Ranking antibody variants against HypA

The target was hydrogenase maturation factor HypA from Eubacteriales: MHEISVVYDAIRIASENGQKNNIKSINKIFMRIGEFSCINEKSLNFAFDLLKKDTICEDASIIVETIKAKSLCNYCNEEFFIDYTNKICPKCKRHSSNIIGGHEILVWKIEGE

The starting antibody Fv, with heavy and light chains each numbered sequentially, was: VH: QVQLVQSGAEVKKPGASVKVSCKASGYTFTNSFINWMRQAPGQGLEWMGWILPGVGETTYADKFQGRVTFTLDTSISTAYMELSRLRSDDTAVYYCARLYLGTYYTPILDIWGQGTLVTVSS VL: DVVMTQSPLSLPVTLGQPASISCRSSQSSSQGDGWITLHWYLQKPGQSPQLLIYEISNRFSGVPDRFSGSGSGTDFTLKISRVEAEDVGVYYCMQSRGLLKTFGQGTKLEIK

In silico complex, binder last:
């Protein structure tokens, strides 16, 4: 997913909510981004700084919470954290391909005045 | 005044490539998406994709993926659309348009170029 | 792939009478779509398209109040309360899904 499209949608969501709540300037946009989302935070911030100009978000910052990837072991029925190189269940030592978290991309909070 | 001025009409043979220019003036070129559309004779508008000049990132509509390339010369505020391996059904008027974002982020294609006729005939 | 279907494709109208143009999306949304909305454009003979209605129902600057847009979900309508000679041309709906765009096939409005 392109950081530009993610930022475009984030600013759109923030601006609509700001307008509905009579906010004149948005200061922070809080996002949850899964570590398997393929989003580079440096690229995200660069795109944000470009696309926020002359908008209600011009003075805003994006605050990113990274959501760790996790899998569900079908043999042990336990959730465990994974990364790109290690998807082995710590209990039974089997590979797990049942990924249940880590692809999130969402705006969950805005702040402004 | 804000405007987009496109290059002149072109006649091409099948298998060739064409490169259409779109020169922007009167606004900040780097932070507004440029969208490309086309319209075959007697047909409707068809979206081809966008480029963001400040970053150089592009998106192409699936139909054109692999044949179209958007490029830039930011020193002269100009966007380019190149379509390769032309076929007779690529005969169309090609338009550029800017995506204006606005204060409350209600994006619209507000300014369109005048169009460039590309004729592909054997 | 999303298809935007306009109806009718040809619309002869008597001056001063109302006109109505429908636009229907083949899907309400798909996974990975961004912010979804709909716009209306008019292309007068020999001209580039011009924006009439943005985000379903908002008239663009300079557009007369005889033009109105409505709709939700997959079904959208442009209405002209009283057609004038200057309204002749081809009307397009365009769906935006984030930065992705899809045009309808167009409705040609003519004075009969």
């Amino acid at each position: 997913m392109h950081e530009i499209s993610v930022v475009y949608d984030a600013i759109r969501i923030a601006s609509e909510n700001g307008q509905k709540n009579n906010i004149k300037s948005i200061n922070k946009i809080f996002m949850r981004i899964g570590e398997f989302s393929c989003i580079n935070e440096k690229s995200l911030n660069f795109a944000f700084d470009l696309l926020k100009k002359d908008t209600i978000c011009e003075d805003a910052s994006i605050i990113v919470e990274t959501i760790k990837a996790k899998s569900l072991c079908n043999y042990c029925n336990e959730e465990f954290f994974i990364d790109y190189t290690n998807k082995i269940c710590p209990k039974c030592k089997r590979h797990s391909s049942n990924i249940i978290g880590g692809h999130e991309i969402l705006v969950w909070k805005i702040e402004g005045e | 005044q804000v405007q987009l001025v496109q290059s002149g009409a072109e006649v091409k043979k099948p298998g060739a490539s064409v490169k259409v220019s779109c020169k922007a003036s009167g606004y900040t070129f780097t932070n507004s998406f440029i969208n490309w559309m086309r319209q075959a004779p007697g047909q409707g508008l068809e979206w081809m994709g966008w480029i963001l000049p400040g970053v150089g990132e592009t998106t192409y509509a699936d139909k054109f993926q692999g044949r179209v390339t958007f490029t830039l010369d930011t020193s002269i505020s100009t966007a380019y659309m190149e379509l390769s391996r032309l076929r007779s059904d690529d005969t169309a008027v090609y338009y550029c348009a800017r995506l204006y974002l606005g204060t409350y982020y209600t994006p619209i294609l507000d300014i369109w170029g005048q169009g460039t006729l590309v004729t592909v005939s054997s | 792939d999303v298809v935007m279907t306009q109806s009718p494709l040809s619309l002869p109208v008597t001056l001063g009478q109302p006109a109505s143009i429908s636009c229907r999306s083949s899907q309400s949304s798909s996974q990975g779509d961004g912010w979804i909305t709909l716009h209306w454009y008019l292309q007068k003979p020999g001209q580039s398209p011009q924006l009439l209605i943005y985000e379903i129902s908002n008239r663009f600057s300079g557009v007369p109040d005889r033009f109105s847009g409505s709709g939700s979900g997959t079904d959208f309508t442009l209405k002209i309360s009283r057609v004038e000679a200057e309204d002749v041309g081809v009307y397009y709906c365009m769906q935006s899904r984030g930065l992705l765009k899809t045009f309808g096939q167009g409705t040609k409005l003519e004075i009969k």

All structures and binding effects described here were predicted by computation, and none was measured.

Trial 1. Mutating P to M at heavy position 107 made predicted affinity far lower. In the starting design, this CDR-H3 proline rested against target Y8, whereas the variant could not be placed reliably on the target. The rigid ring may have both shaped the loop and fitted the tyrosine. The starting design remained the incumbent.

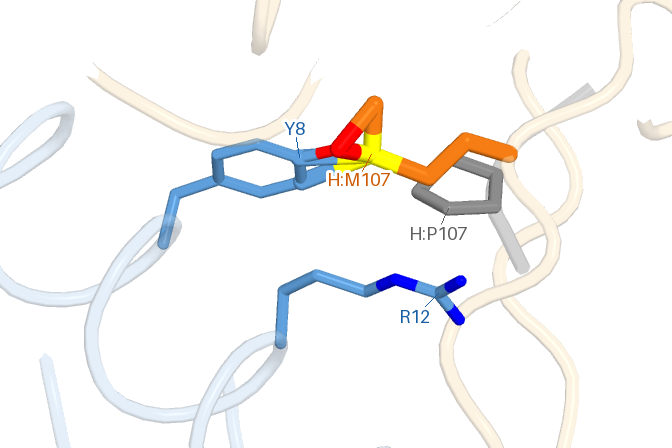
P to M at heavy position 107 near target Y8 and R12, with the old side chain gray, the new one orange and target residues blue. These views use one predicted model apiece and draw its polar contacts as dashes; the text follows the consensus of the predictions, so the two can differ.

Trial 2. With E to W at light position 55, predicted affinity was lower, and the mutation was dropped. The CDR-L2 glutamate had formed a salt bridge with target R12, while the uncharged tryptophan found no lasting partner. Heavy Y105 also lost its backbone hydrogen bond to that arginine, so a wider disturbance around it may have contributed.

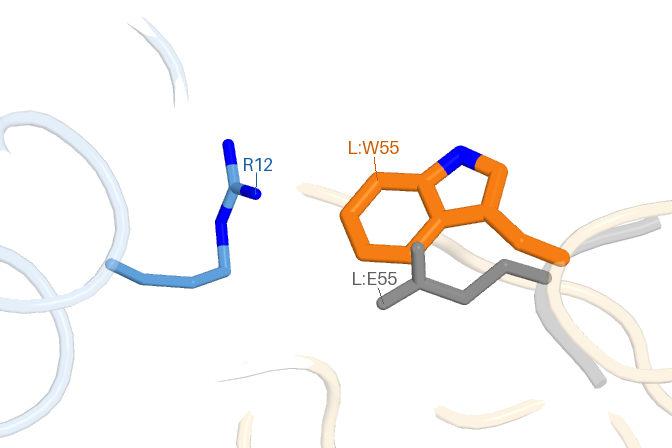
E to W at light position 55, beside target R12.

Trial 3. Changing T to I at heavy position 30 left predicted affinity about the same. Either side chain only grazed target L50, suggesting that this CDR-H1 position lay too far out for extra hydrophobic surface to help. The incumbent stayed.

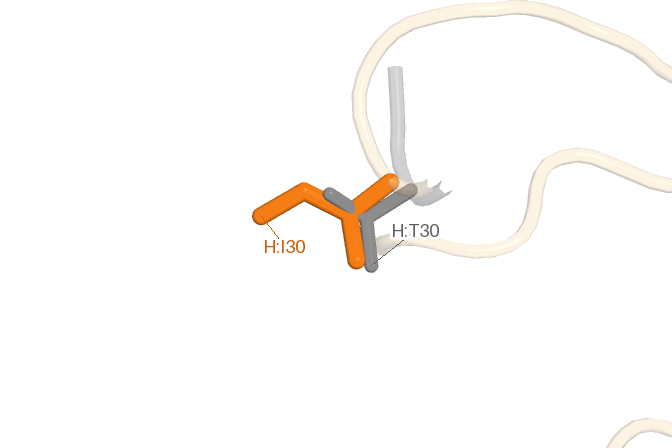
T to I at heavy position 30, with no target residue near enough to show.

Trial 4. Three heavy mutations, N to V at position 31, E to H at position 57 and T to N at position 103, together gave far lower predicted affinity. The original residues had met target L50, I4 and the backbone of I56, respectively. The variant had no dependable binding geometry and was set aside, with no way to single out one mutation.

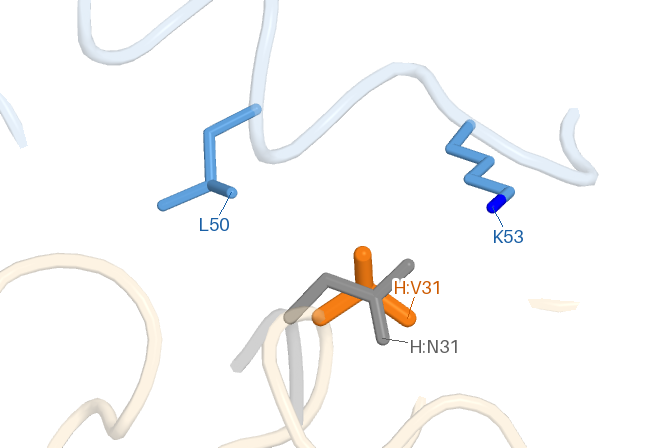
N to V at heavy position 31, near target L50 and K53.

Trial 5. The heavy chain received T to M at position 30, N to L at position 31 and G to W at position 54, and predicted affinity was much lower. All three original residues lay by target L50, and the glycine also skimmed target F46. Larger side chains may have crowded this helix, but no trustworthy complex emerged to show it. None was kept.

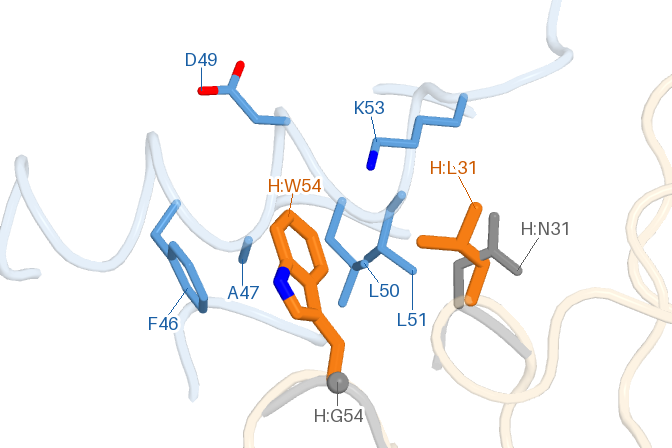
G to W at heavy position 54 and N to L at heavy position 31, overlaid on the incumbent's pose near target F46, L50 and L51.

Trial 6. Replacing L with W at light position 99 sent predicted affinity far lower. The CDR-L3 leucine had leaned on target Y8, and with tryptophan the antibody's placement became uncertain. The larger side chain may not have fitted there, and the leucine stayed.

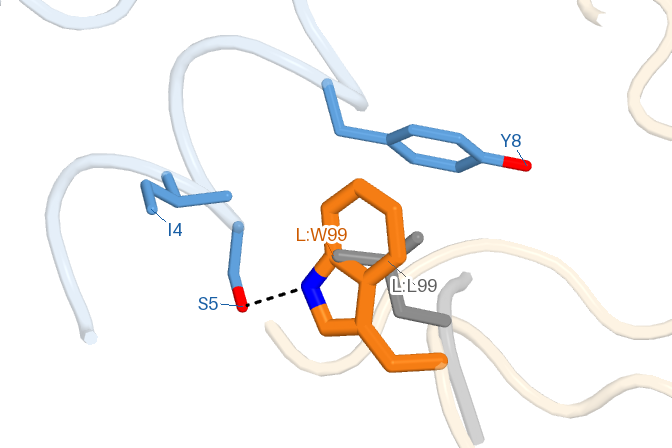
L to W at light position 99, with target I4, S5 and Y8.

Trial 7. After Y to W at heavy position 105, predicted affinity was essentially unchanged. Tryptophan covered the same target residues, Y8, I11, R12 and T55, so this CDR-H3 site appeared to accept a larger aromatic ring. Its backbone hydrogen bond to target R12 and the light E55 salt bridge both disappeared without an evident net cost. The incumbent held.

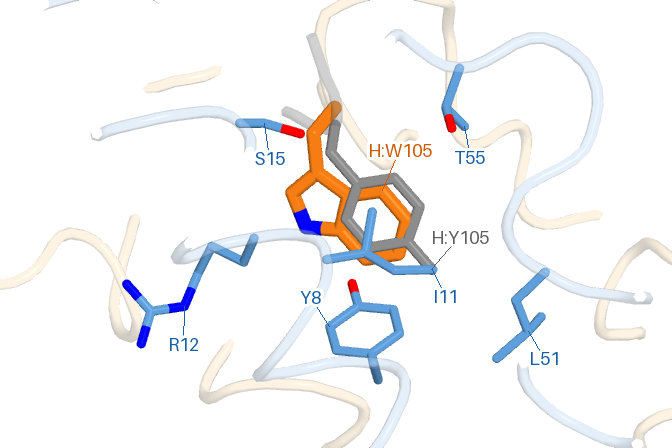
Y to W at heavy position 105, among target Y8, I11, R12 and T55.

Trial 8. Combining T to V at heavy position 30, T to V at heavy position 103 and G to A at light position 34 produced no clear shift in predicted affinity. Heavy V30 and light A34 remained peripheral. Heavy V103 kept the main-chain hydrogen bond to target I56 and added packing there, perhaps offset by packing lost elsewhere at target I4 and L50. The set was not carried forward.

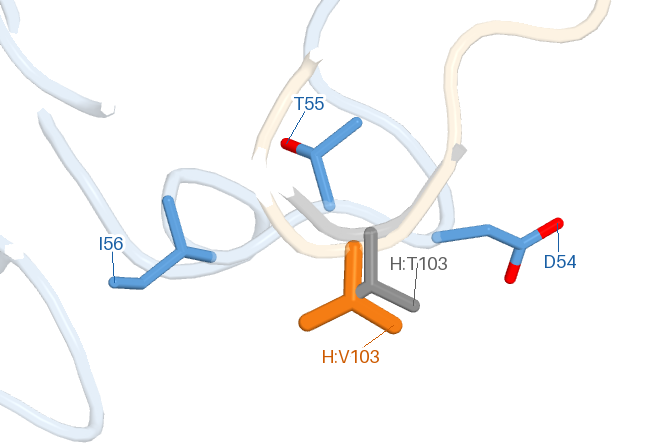
T to V at heavy position 103, alongside target D54, T55 and I56.

Trial 9. Mutating T to R at heavy position 103 gave higher predicted affinity. Arginine preserved the main-chain bond to target I56, lay against that residue and added a hydrogen bond to the backbone of target K24. Its long side chain probably helped by supplying both a packing surface and a distant hydrogen bond donor. This variant became the incumbent.

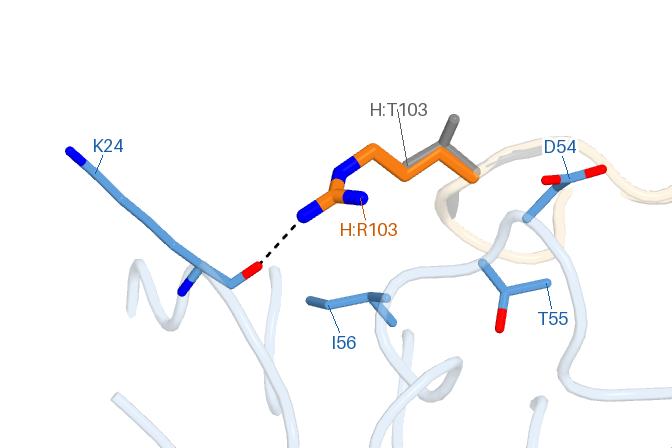
T to R at heavy position 103, with target K24, T55 and I56.

Trial 10. With Y to F at heavy position 105, predicted affinity was higher than the new incumbent's. Removing the hydroxyl preserved packing against target Y8, I11 and R12, though not T55. Heavy F33 and heavy L99 now reached target Y8, and heavy Y104 gained a backbone hydrogen bond to target S15. The less polar ring may have let the antibody settle closer to the helix. The mutation was kept.

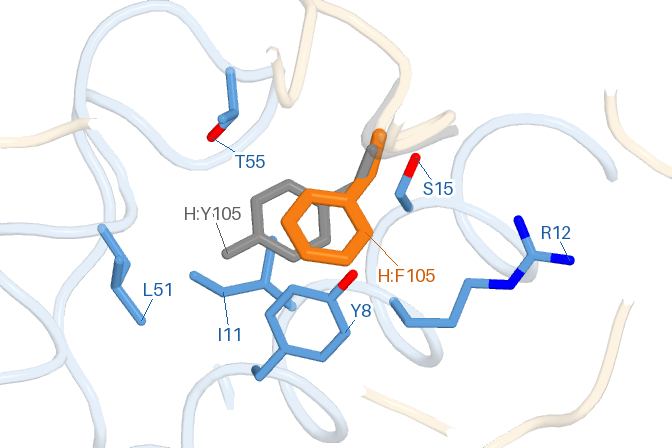
Y to F at heavy position 105, near target Y8, I11, R12 and S15.

Trial 11. Together, S to R at heavy position 32, R to Y at heavy position 103 and G to E at light position 34 yielded higher predicted affinity. Where serine had made no persistent contact, heavy R32 hydrogen bonded to the backbone of target L51 and K53. Heavy Y103 retained the bonds to target K24 and I56, while light E34 had no steady partner. Elsewhere, heavy L101 gained packing against target L51, and heavy Y104 and F105 lost backbone hydrogen bonds. The new arginine was a plausible contributor, but no variant isolated it. All three mutations entered the incumbent.

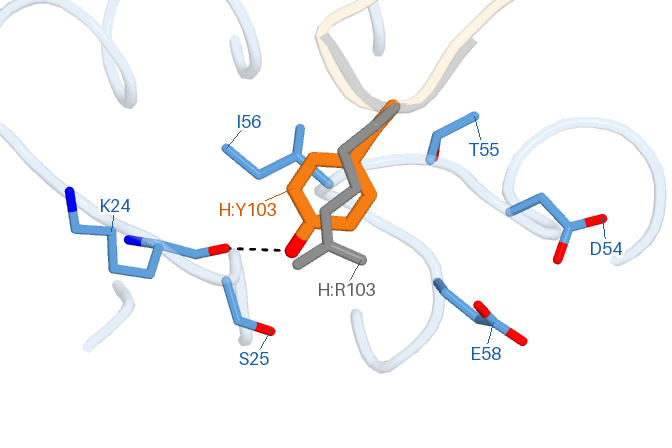
R to Y at heavy position 103, near target K24, S25, T55 and I56.

Trial 12. Changing F to L at heavy position 105 made predicted affinity far lower. Leucine still met target I11 and R12 but no longer reached Y8, which also lost contact with heavy F33 and heavy L99. Since tyrosine, tryptophan and phenylalanine had all spanned this patch, a broad aromatic face seemed to matter more than hydrophobicity alone. Phenylalanine stayed.

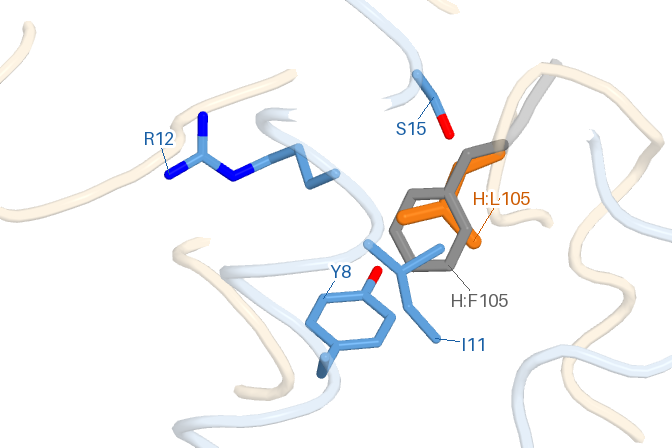
F to L at heavy position 105, facing target Y8, I11 and R12.

Trial 13. A variant with G to I at heavy position 102, Y to W at heavy position 104 and L to V at light position 99 had much lower predicted affinity. In the incumbent, the glycine brushed target D54 and T55, the tyrosine lay against target Q19 and I56, and the leucine met target Y8. Without a reliable complex for the variant, the cause remained unresolved. The incumbent was retained.

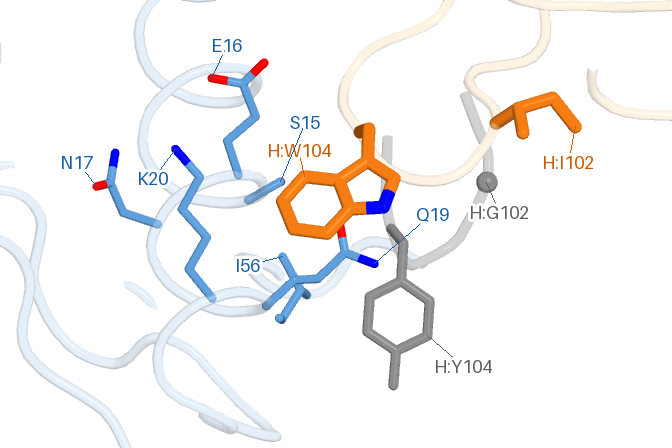
Y to W at heavy position 104 and G to I at heavy position 102, overlaid on the incumbent's pose near target S15, Q19 and I56.

Trial 14. Mutating T to I at heavy position 59 kept predicted affinity roughly level. This CDR-H2 residue went from a glancing contact with target M1 to packing against it. Chain ends are often mobile, which might explain why the contact added little. The mutation was not adopted.

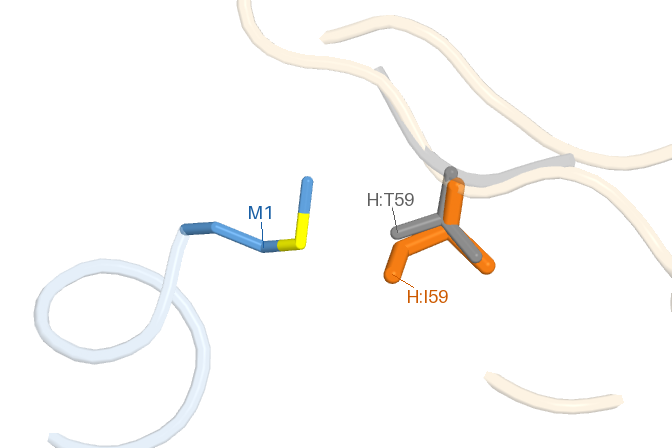
T to I at heavy position 59, next to target M1.

Trial 15. Following W to E at light position 35, predicted affinity was about the same. The CDR-L1 tryptophan had rested on target Y8 and R12. Glutamate formed a salt bridge with target R12, but gave up target Y8 and brought a like charge close to target E16. These effects may have cancelled, and the incumbent stood.

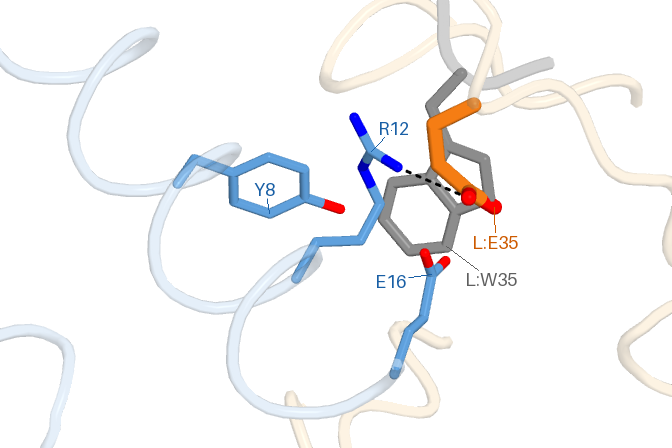
W to E at light position 35, with target Y8, R12 and E16.

Trial 16. With P to L at heavy position 107, predicted affinity was far lower. Leucine itself still touched target Y8, but heavy F33 and heavy L99 no longer did. Heavy R32 traded its bond to the target L51 backbone for a salt bridge with target D54. As with methionine, the result suggested that proline organized the loop in a way a flexible hydrophobic residue could not. Proline was kept.

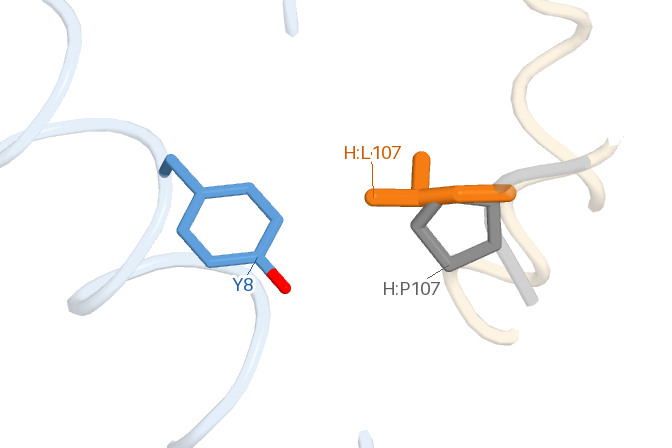
P to L at heavy position 107, beside target Y8.

The best design overall came from trial 11, with far higher predicted affinity than the start. It carried S to R at heavy position 32, T to Y at heavy position 103, Y to F at heavy position 105 and G to E at light position 34.

Its sequence was: VH: QVQLVQSGAEVKKPGASVKVSCKASGYTFTNRFINWMRQAPGQGLEWMGWILPGVGETTYADKFQGRVTFTLDTSISTAYMELSRLRSDDTAVYYCARLYLGYYFTPILDIWGQGTLVTVSS VL: DVVMTQSPLSLPVTLGQPASISCRSSQSSSQGDEWITLHWYLQKPGQSPQLLIYEISNRFSGVPDRFSGSGSGTDFTLKISRVEAEDVGVYYCMQSRGLLKTFGQGTKLEIK

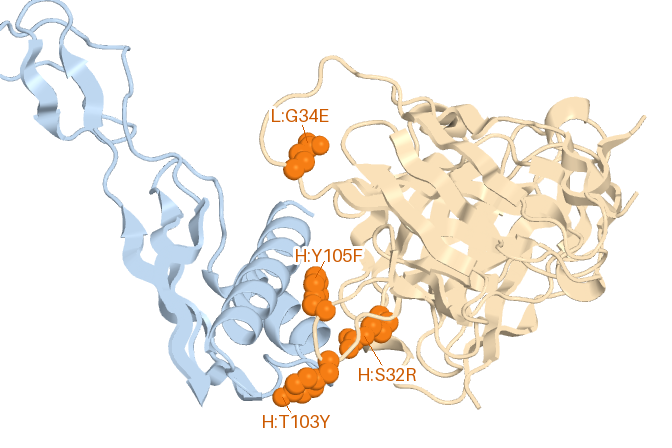
The whole final complex, with the target pale blue, the antibody pale orange and side chains that differ from the start as orange spheres.

Against HypA, the predictions favored a close-fitting hydrophobic cluster around target Y8, built from heavy F33, L99, F105 and P107 with light W35 and L99. Heavy position 105 called for an aromatic ring, with phenylalanine the best tried, and heavy position 107 for proline. Nearby, heavy F33, W50, L52, V55 and L101 covered the nonpolar patch of target I4, F46 and L51.

Around that core, the predictions favored long side chains able to donate hydrogen bonds to the target's backbone. Arginine or tyrosine at heavy position 103 reached target K24 while lying against I56, and arginine at heavy position 32, tested only in combination, reached target L51 and K53. Extra hydrophobic surface at heavy positions 30 and 59 offered no clear predicted gain. The changes to avoid were replacing heavy P107, shrinking heavy F105 to leucine and putting tryptophan at light position 55 or 99.